Biochemist: Which surface does this antibody Fv cover on ribulose bisphosphate carboxylase small subunit 1 from Hydrogenovibrio marinus?

The target is: MSQELDYPSSLSAPTSRKAETFSYLPKMTTDQIKAQVEYIISKGWNPAIEHSEPENAFSYYWYMWKLPMFGDTDANVVLAEVDACIKANPNNHVRLIGYDNYAQSQGANMLVKRGDM

The starting Fv is: VH: QVQLVESGGGVVRPGRSLRLSCAASGFTFRSYAMNWVRQAPGKGLEWVAYIYYYGDIKYYRDSVKGRFTISRDDSKNTLYLQMNSLRTEDTAVYYCARDIPGSEDDFLLTDAMDVWGLGTTVTVSS VL: DIVMTQSPLSLSVTPGEPASISCRSSQSLLNFWGQYLLDWYLQKPGHSPQLLIYLASYRASGVPDRFSGSGSGTEYTLKISRVEAEDVGVYYCMQSKRFPMTFGQGTKLEIK

Here is the predicted structure of the unmutated complex.
Amino acid sequence: MSQELDYPSSLSAPTSRKAETFSYLPKMTTDQIKAQVEYIISKGWNPAIEHSEPENAFSYYWYMWKLPMFGDTDANVVLAEVDACIKANPNNHVRLIGYDNYAQSQGANMLVKRGDM
Amino acid sequence: QVQLVESGGGVVRPGRSLRLSCAASGFTFRSYAMNWVRQAPGKGLEWVAYIYYYGDIKYYRDSVKGRFTISRDDSKNTLYLQMNSLRTEDTAVYYCARDIPGSEDDFLLTDAMDVWGLGTTVTVSS
Amino acid sequence: DIVMTQSPLSLSVTPGEPASISCRSSQSLLNFWGQYLLDWYLQKPGHSPQLLIYLASYRASGVPDRFSGSGSGTEYTLKISRVEAEDVGVYYCMQSKRFPMTFGQGTKLEIK
């Protein structure tokens, strides 16, 4: 008998709050995704795309889709890569990351697509 | 003027190889995903292979996987299809086709093919 | 694979009259971005295919406004408001939502 939720509980783990927040975030509209890509670019951050199978969403392990996009200021290129990731991994969660090279940290992290559960 | 011209077709026996070329002109080739589409005599259109504009993502129809290889050389504005272990069912006119780019203003993401070549004929027979 | 089924497979039309071609997909062609990934092509006799409609309803460059596309989900329609002699050929729908991309069987349009 499969469980209603297939994720292991991660509410007590420090990294689970980052992985867990994607489940509580409002679903982004297409316009909101475009605006976030433009925001990341406007901050001078490096966009990156990650994906994970729904059964791995409770773990801290996500796959990077290629590499962060260094020096890329064209939002359409970033959106094309998001779409390419979705096409290659149609059942996976997909998230958009903005890496702040200066602070060597994530300036932005947002789930753009929920995978099939 | 935007143009695609295929070459490299011919008549070969089963089990042999051919390499098709598609010369592109009139547009920035490296910025477009590309396709091969074929049409057997008297039959409909059949998509064969796709290559992303970075060249790092490729897709094939199942019947050609492991036998055909799509590739691109952006320095020569040329798309290739290496066809190995040819079979009689590979007999067709082969077209190269360019993906339409999305509009910068409208965020349109599609793999519709807006420019097609004239085709090159491959005949595989004993 | 997504199966594309066209109807009718053959169509004979009096010049100046409307024509309608249907395309059904075995699953929804709606993508993540809210677009319907259904395209229409015309192959005139002796020619390469040419794009008519993309994203179900957008007319490709240079295509006359008598051609229009509509539909959603699994059902799509190409309409020609007034058929002209130059419209003769085989019409194909194609889906690009999932690889392998797949065409319908084609609809041959002829003039009466």

Structural biologist: A mostly helical face, where hydrophobic Ile33, Leu79 and Ile86 accompany charged Glu81, Asp83 and Lys87, plus a loop bearing Trp65 and Lys66. Antibody residues carry VH or VL, all others are the target's, and numbering is sequential along each chain. The structures are computed, so every effect on binding is a prediction rather than a measurement.

Biochemist: How does the first trial, VH Y54E/G102L with VL S96T, fare?

Structural biologist: Predicted affinity is slightly higher, making this the running best. In CDR-H2, VH Tyr54 only grazes the target, whereas glutamate forms a salt bridge with Lys66, albeit near the like-charged Glu81. VH Leu102 adds CDR-H3 packing against Asn76, and VL Thr96 makes no steady contact. Either VH substitution could be responsible.

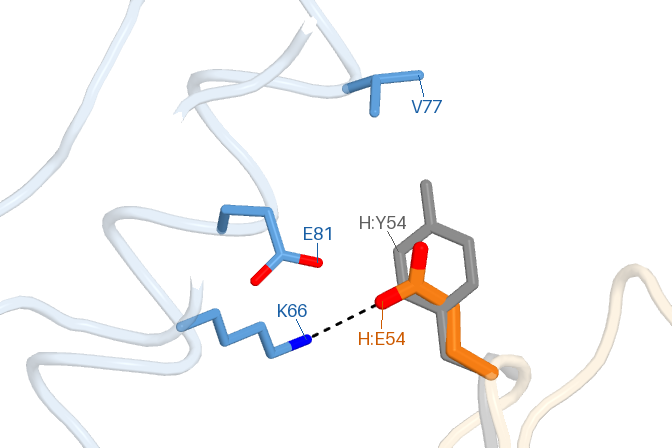
VH Y54E is shown with Lys66, Val77 and Glu81, with the old side chain gray, the new one orange and target residues blue. Throughout, dashed lines are the polar contacts of just the one model drawn; some don't hold up in repeat predictions, and the text doesn't count them.

Biochemist: What about VH D56S/L109F?

Structural biologist: The pair is computed to be unfavorable and is dropped. VH Ser56 reduces a salt bridge with Lys66 to a hydrogen bond. In CDR-H3, VH Phe109 reaches beyond Asp83 to Leu79 and Ala80, while VL Trp33 loses Ile33 and Leu79, perhaps through crowding.

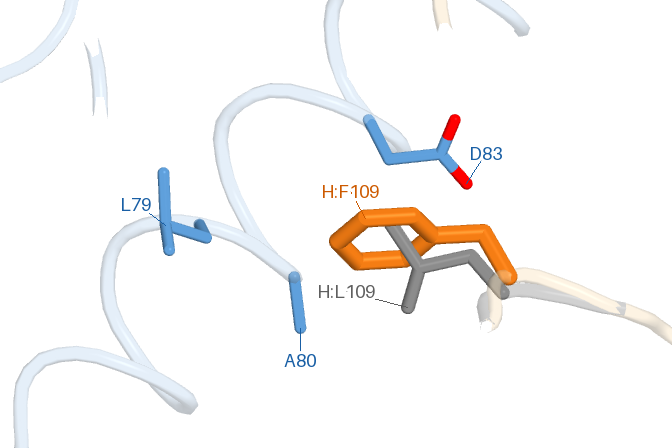
VH L109F appears beside Leu79, Ala80 and Asp83.

Biochemist: And VH L102Y with VL W33L?

Structural biologist: Predicted affinity is about the same, so the running best stays. Packing at VH 102 shifts from Asn76 to Ala80. In CDR-L1, VL Leu33 gives up tryptophan's contacts with Val82 and Asp83 but still covers Thr30, Ile33 and Leu79, which may be enough.

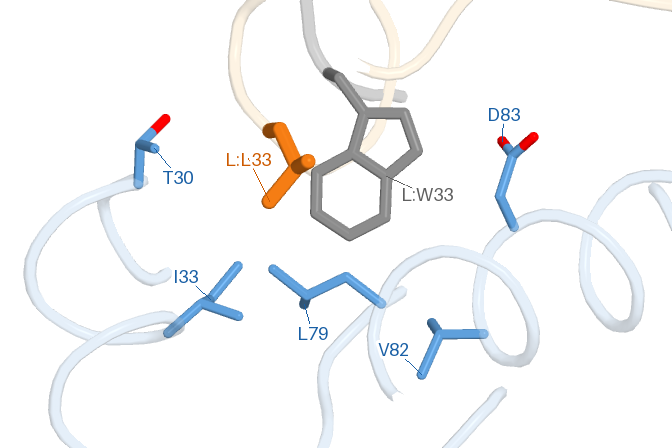
VL W33L is drawn with Thr30, Ile33, Leu79, Val82 and Asp83.

Biochemist: What follows from VH I57V/F107V?

Structural biologist: It is computed to be neutral and is not kept. VH Val57 retains Trp65 and exchanges Lys66 for Leu5. In CDR-H3, VH Phe107 rests against Thr30 and Leu79, while valine merely brushes the surface, suggesting the ring is dispensable.

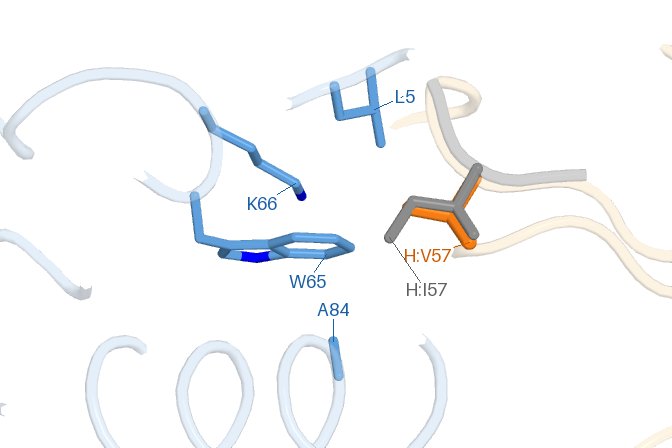
VH I57V is shown among Leu5, Trp65, Lys66 and Ala84.

Biochemist: How does VH D56S/L102Y compare?

Structural biologist: It is less likely to bind, by the model, and is set aside. VH Tyr102 keeps Asn76, adds Val77 and hydrogen-bonds to Asp74, but VH Ser56 scarcely reaches Lys66. The added contacts may not repay the lost salt bridge and reduced CDR-L1 packing.

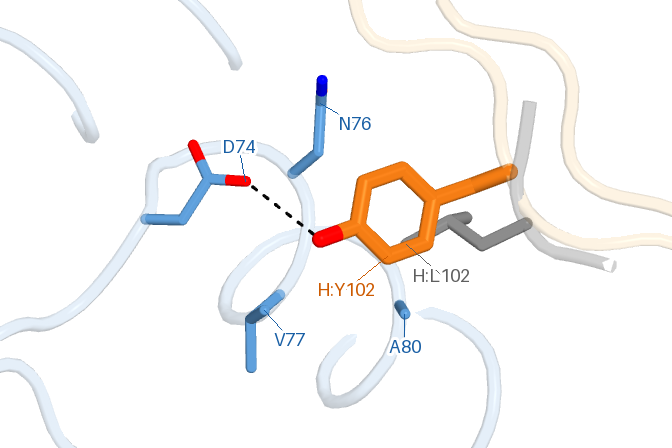
VH L102Y appears with Asp74, Asn76, Val77 and Ala80.

Biochemist: And VH E54D/D56S?

Structural biologist: Predicted binding hardly changes, and the running best stands. The shorter VH Asp54 preserves its salt bridge to Lys66, while VH Ser56 substitutes a hydrogen bond for the other. One acid seems sufficient in this setting.

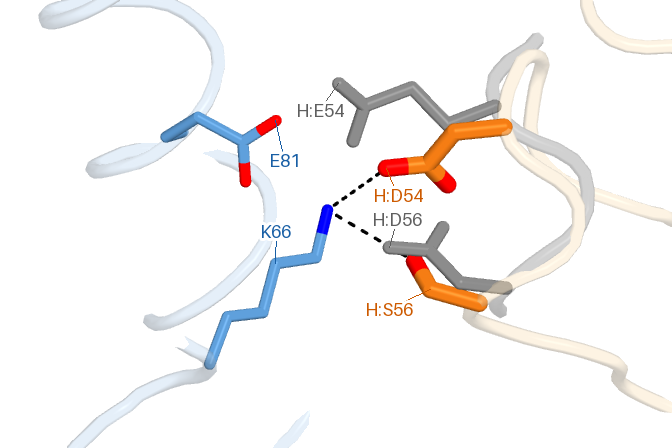
VH E54D/D56S is drawn beside Lys66 and Glu81.

Biochemist: What does VH Y52R/L102Y do?

Structural biologist: It is predicted to destabilize the complex, so neither substitution stays. VH Tyr52 hydrogen-bonds to Glu81 and lies against it and Ala84. Arginine pairs with Glu81 but loses that packing and brings positive charge near Lys66. VH Tyr102 adds Ala80 to its Asn76 contact; the two effects cannot be separated.

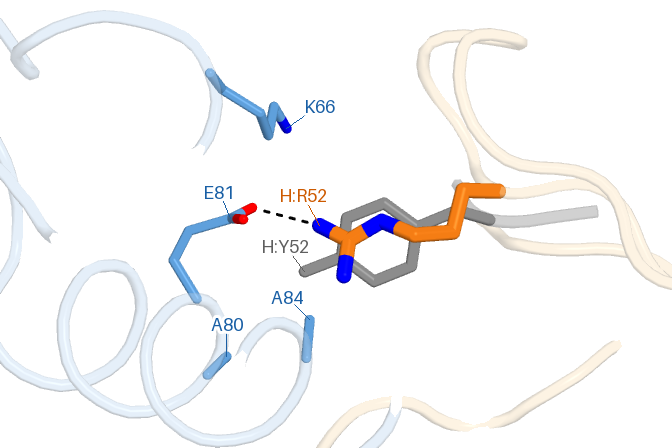
VH Y52R is shown with Lys66, Ala80, Glu81 and Ala84.

Biochemist: What about VH E54W/I57L with VL T96E?

Structural biologist: Predicted affinity is far lower, and the variant is discarded. The antibody cannot be placed reliably, so no new contacts explain this. Tryptophan cannot reproduce the salt bridge from VH Glu54 to Lys66, but any of the substitutions could contribute.

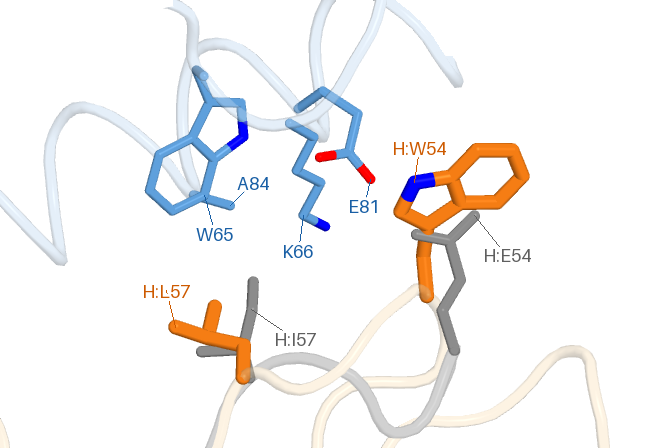
VH E54W/I57L appears with Trp65, Lys66, Glu81 and Ala84.

Biochemist: And VH I57L/L102T/F107L?

Structural biologist: It is probably less likely to bind, by the model, and is not adopted. VH Leu57 holds Trp65 but loses Lys66, VH Thr102 only skims Asn76, and VH Leu107 keeps Leu79 while trading Thr30 for Asn76. Thinner hydrophobic packing is a possible cause.

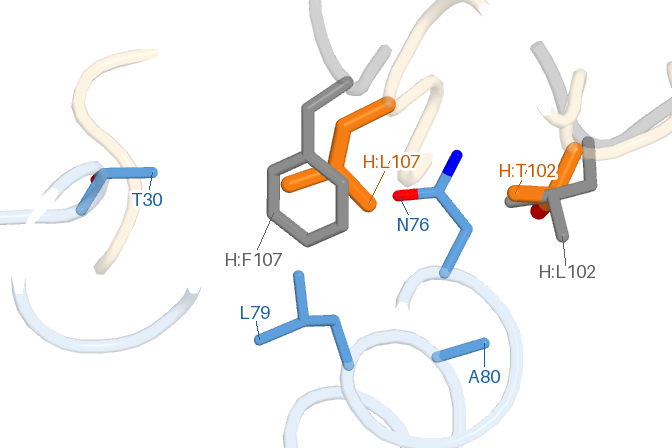
VH L102T/F107L is drawn with Thr30, Asn76, Leu79 and Ala80.

Biochemist: How does VL L37E fare?

Structural biologist: It is predicted to improve binding and joins the running best. Leucine at this CDR-L1 position has no lasting target contact, whereas glutamate forms a salt bridge with Lys87. That attraction apparently outweighs repulsion from nearby Asp83.

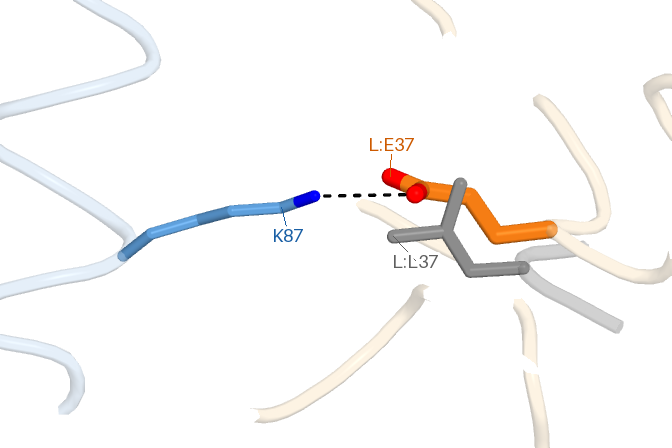
VL L37E is shown beside Lys87.

Biochemist: What happens with VH F107M?

Structural biologist: Predicted affinity is essentially unchanged, so phenylalanine stays. Methionine maintains packing against Lys34 and Leu79 and adds Thr30. A flexible hydrophobic chain seems to serve as well as the ring.

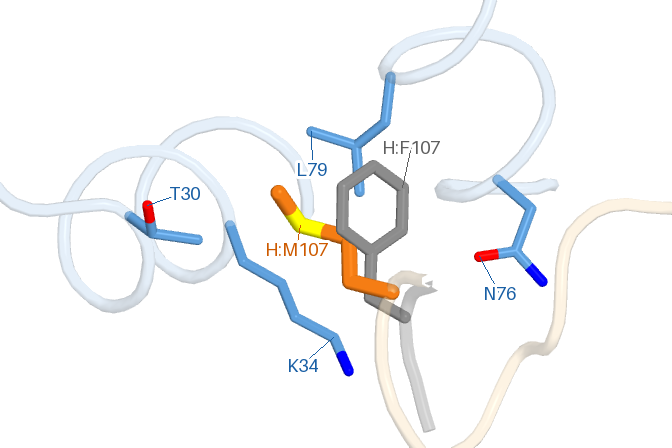
VH F107M appears among Thr30, Lys34, Asn76 and Leu79.

Biochemist: And VL W33D?

Structural biologist: It is predicted to impair binding severely and is rejected. Tryptophan spans Thr30, Ile33, Leu79, Val82 and Asp83, hydrogen-bonding to that acid; aspartate holds only Thr30. Since leucine is tolerated in its paired trial, the likely problem is replacing hydrophobic cover with negative charge.

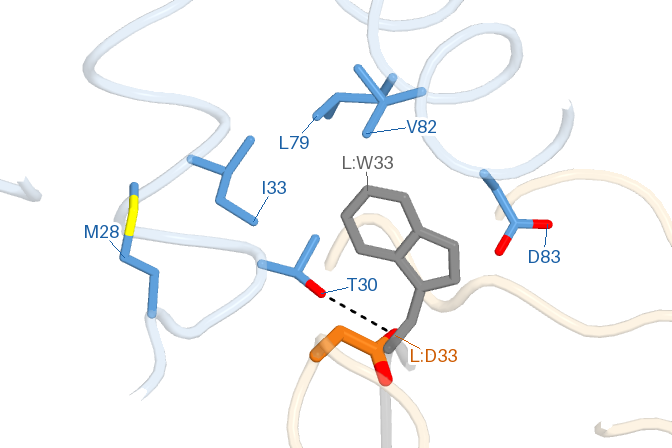
VL W33D is drawn with Met28, Thr30, Ile33, Leu79, Val82 and Asp83.

Biochemist: What does VH F107V do alone?

Structural biologist: It is computed to make little difference, leaving the running best in place. Packing against Lys34 and Leu79 disappears with no steady replacement, so this side chain appears to contribute little despite touching the target.

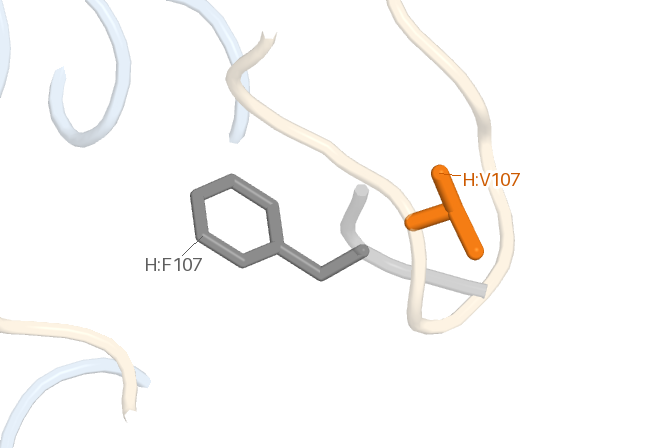
VH F107V is shown with the old binder overlaid on the new pose and no target residue near enough to draw.

Biochemist: How about VH Y52R/D56S?

Structural biologist: It is about as likely to bind, by the model, and is not retained. VH Arg52 again pairs with Glu81 near Lys66, now also hydrogen-bonding to the Ala80 backbone, while VH Ser56 loses Lys66. New contacts, including VH Glu54 packing against Lys66, may compensate.

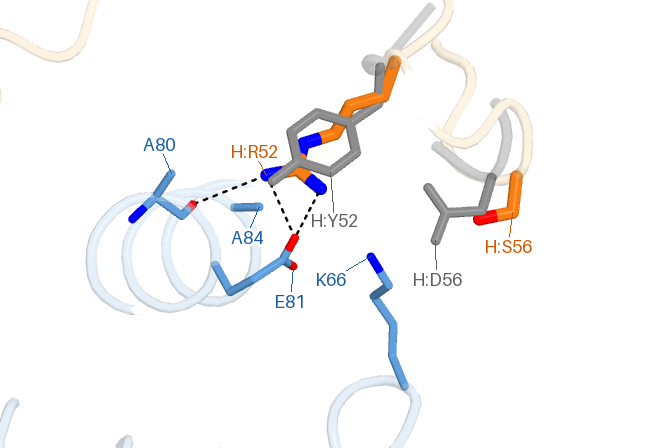
VH Y52R/D56S appears with Lys66, Ala80, Glu81 and Ala84.

Biochemist: And VH L109R with VL F99Q?

Structural biologist: Together they are predicted to stabilize the complex slightly, and both are kept. VH Leu109 lies against Ala80 and Asp83; arginine lets go of Ala80 but adds a salt bridge to Asp83. In CDR-L3, VL Gln99 loses only a glancing contact with Lys87. The charge pair is a plausible cause, though no trial isolates it.

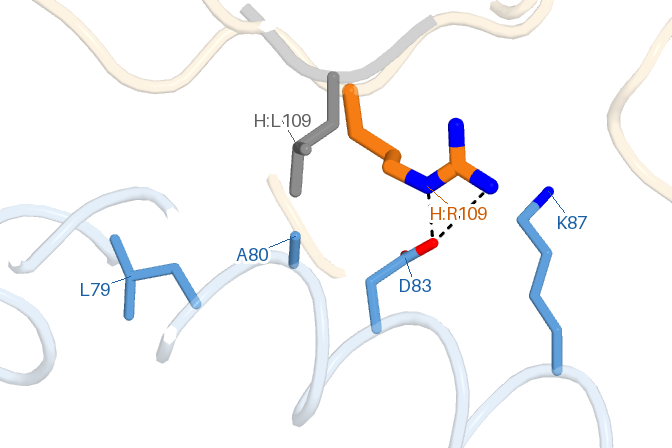
VH L109R is drawn with Leu79, Ala80, Asp83 and Lys87.

Biochemist: Which design ranks highest overall?

Structural biologist: The one combining VH Y54E/G102L/L109R with VL L37E/S96T/F99Q. Its predicted affinity is far higher than the starting design's, with moderate confidence in the modeled interface.

Its sequence is: VH: QVQLVESGGGVVRPGRSLRLSCAASGFTFRSYAMNWVRQAPGKGLEWVAYIYYEGDIKYYRDSVKGRFTISRDDSKNTLYLQMNSLRTEDTAVYYCARDIPLSEDDFLRTDAMDVWGLGTTVTVSS VL: DIVMTQSPLSLSVTPGEPASISCRSSQSLLNFWGQYELDWYLQKPGHSPQLLIYLASYRASGVPDRFSGSGSGTEYTLKISRVEAEDVGVYYCMQTKRQPMTFGQGTKLEIK

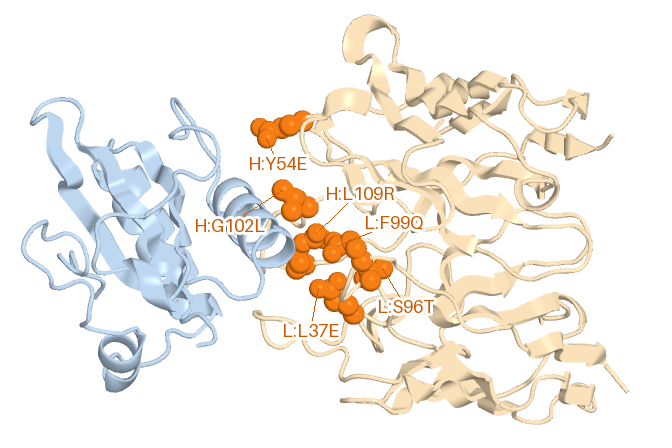
The whole complex shows the target in pale blue and the binder in pale orange, with side chains that differ from the start as orange spheres.

Biochemist: What does this target want from a binder?

Structural biologist: The predictions favor hydrophobic cover alongside matched charges. VL Trp33 covers the Leu79 and Val82 patch, VL Phe32 lies against Ile33 and Ile86, VH Tyr52 meets Glu81, and VH Ile57 meets Trp65. An acid at VL 37 facing Lys87 has the clearest support among the charges. Acidity at VH 54 near Lys66, arginine at VH 109 against Asp83 and leucine at VH 102 are favored only as parts of combinations. VH 107 tolerates other hydrophobic side chains.

Above all, the predictions argue against aspartate at VL 33 and the combination of VH E54W/I57L with VL T96E. Variants carrying VH Ser56 or VH Tyr102 are computed to be neutral at best.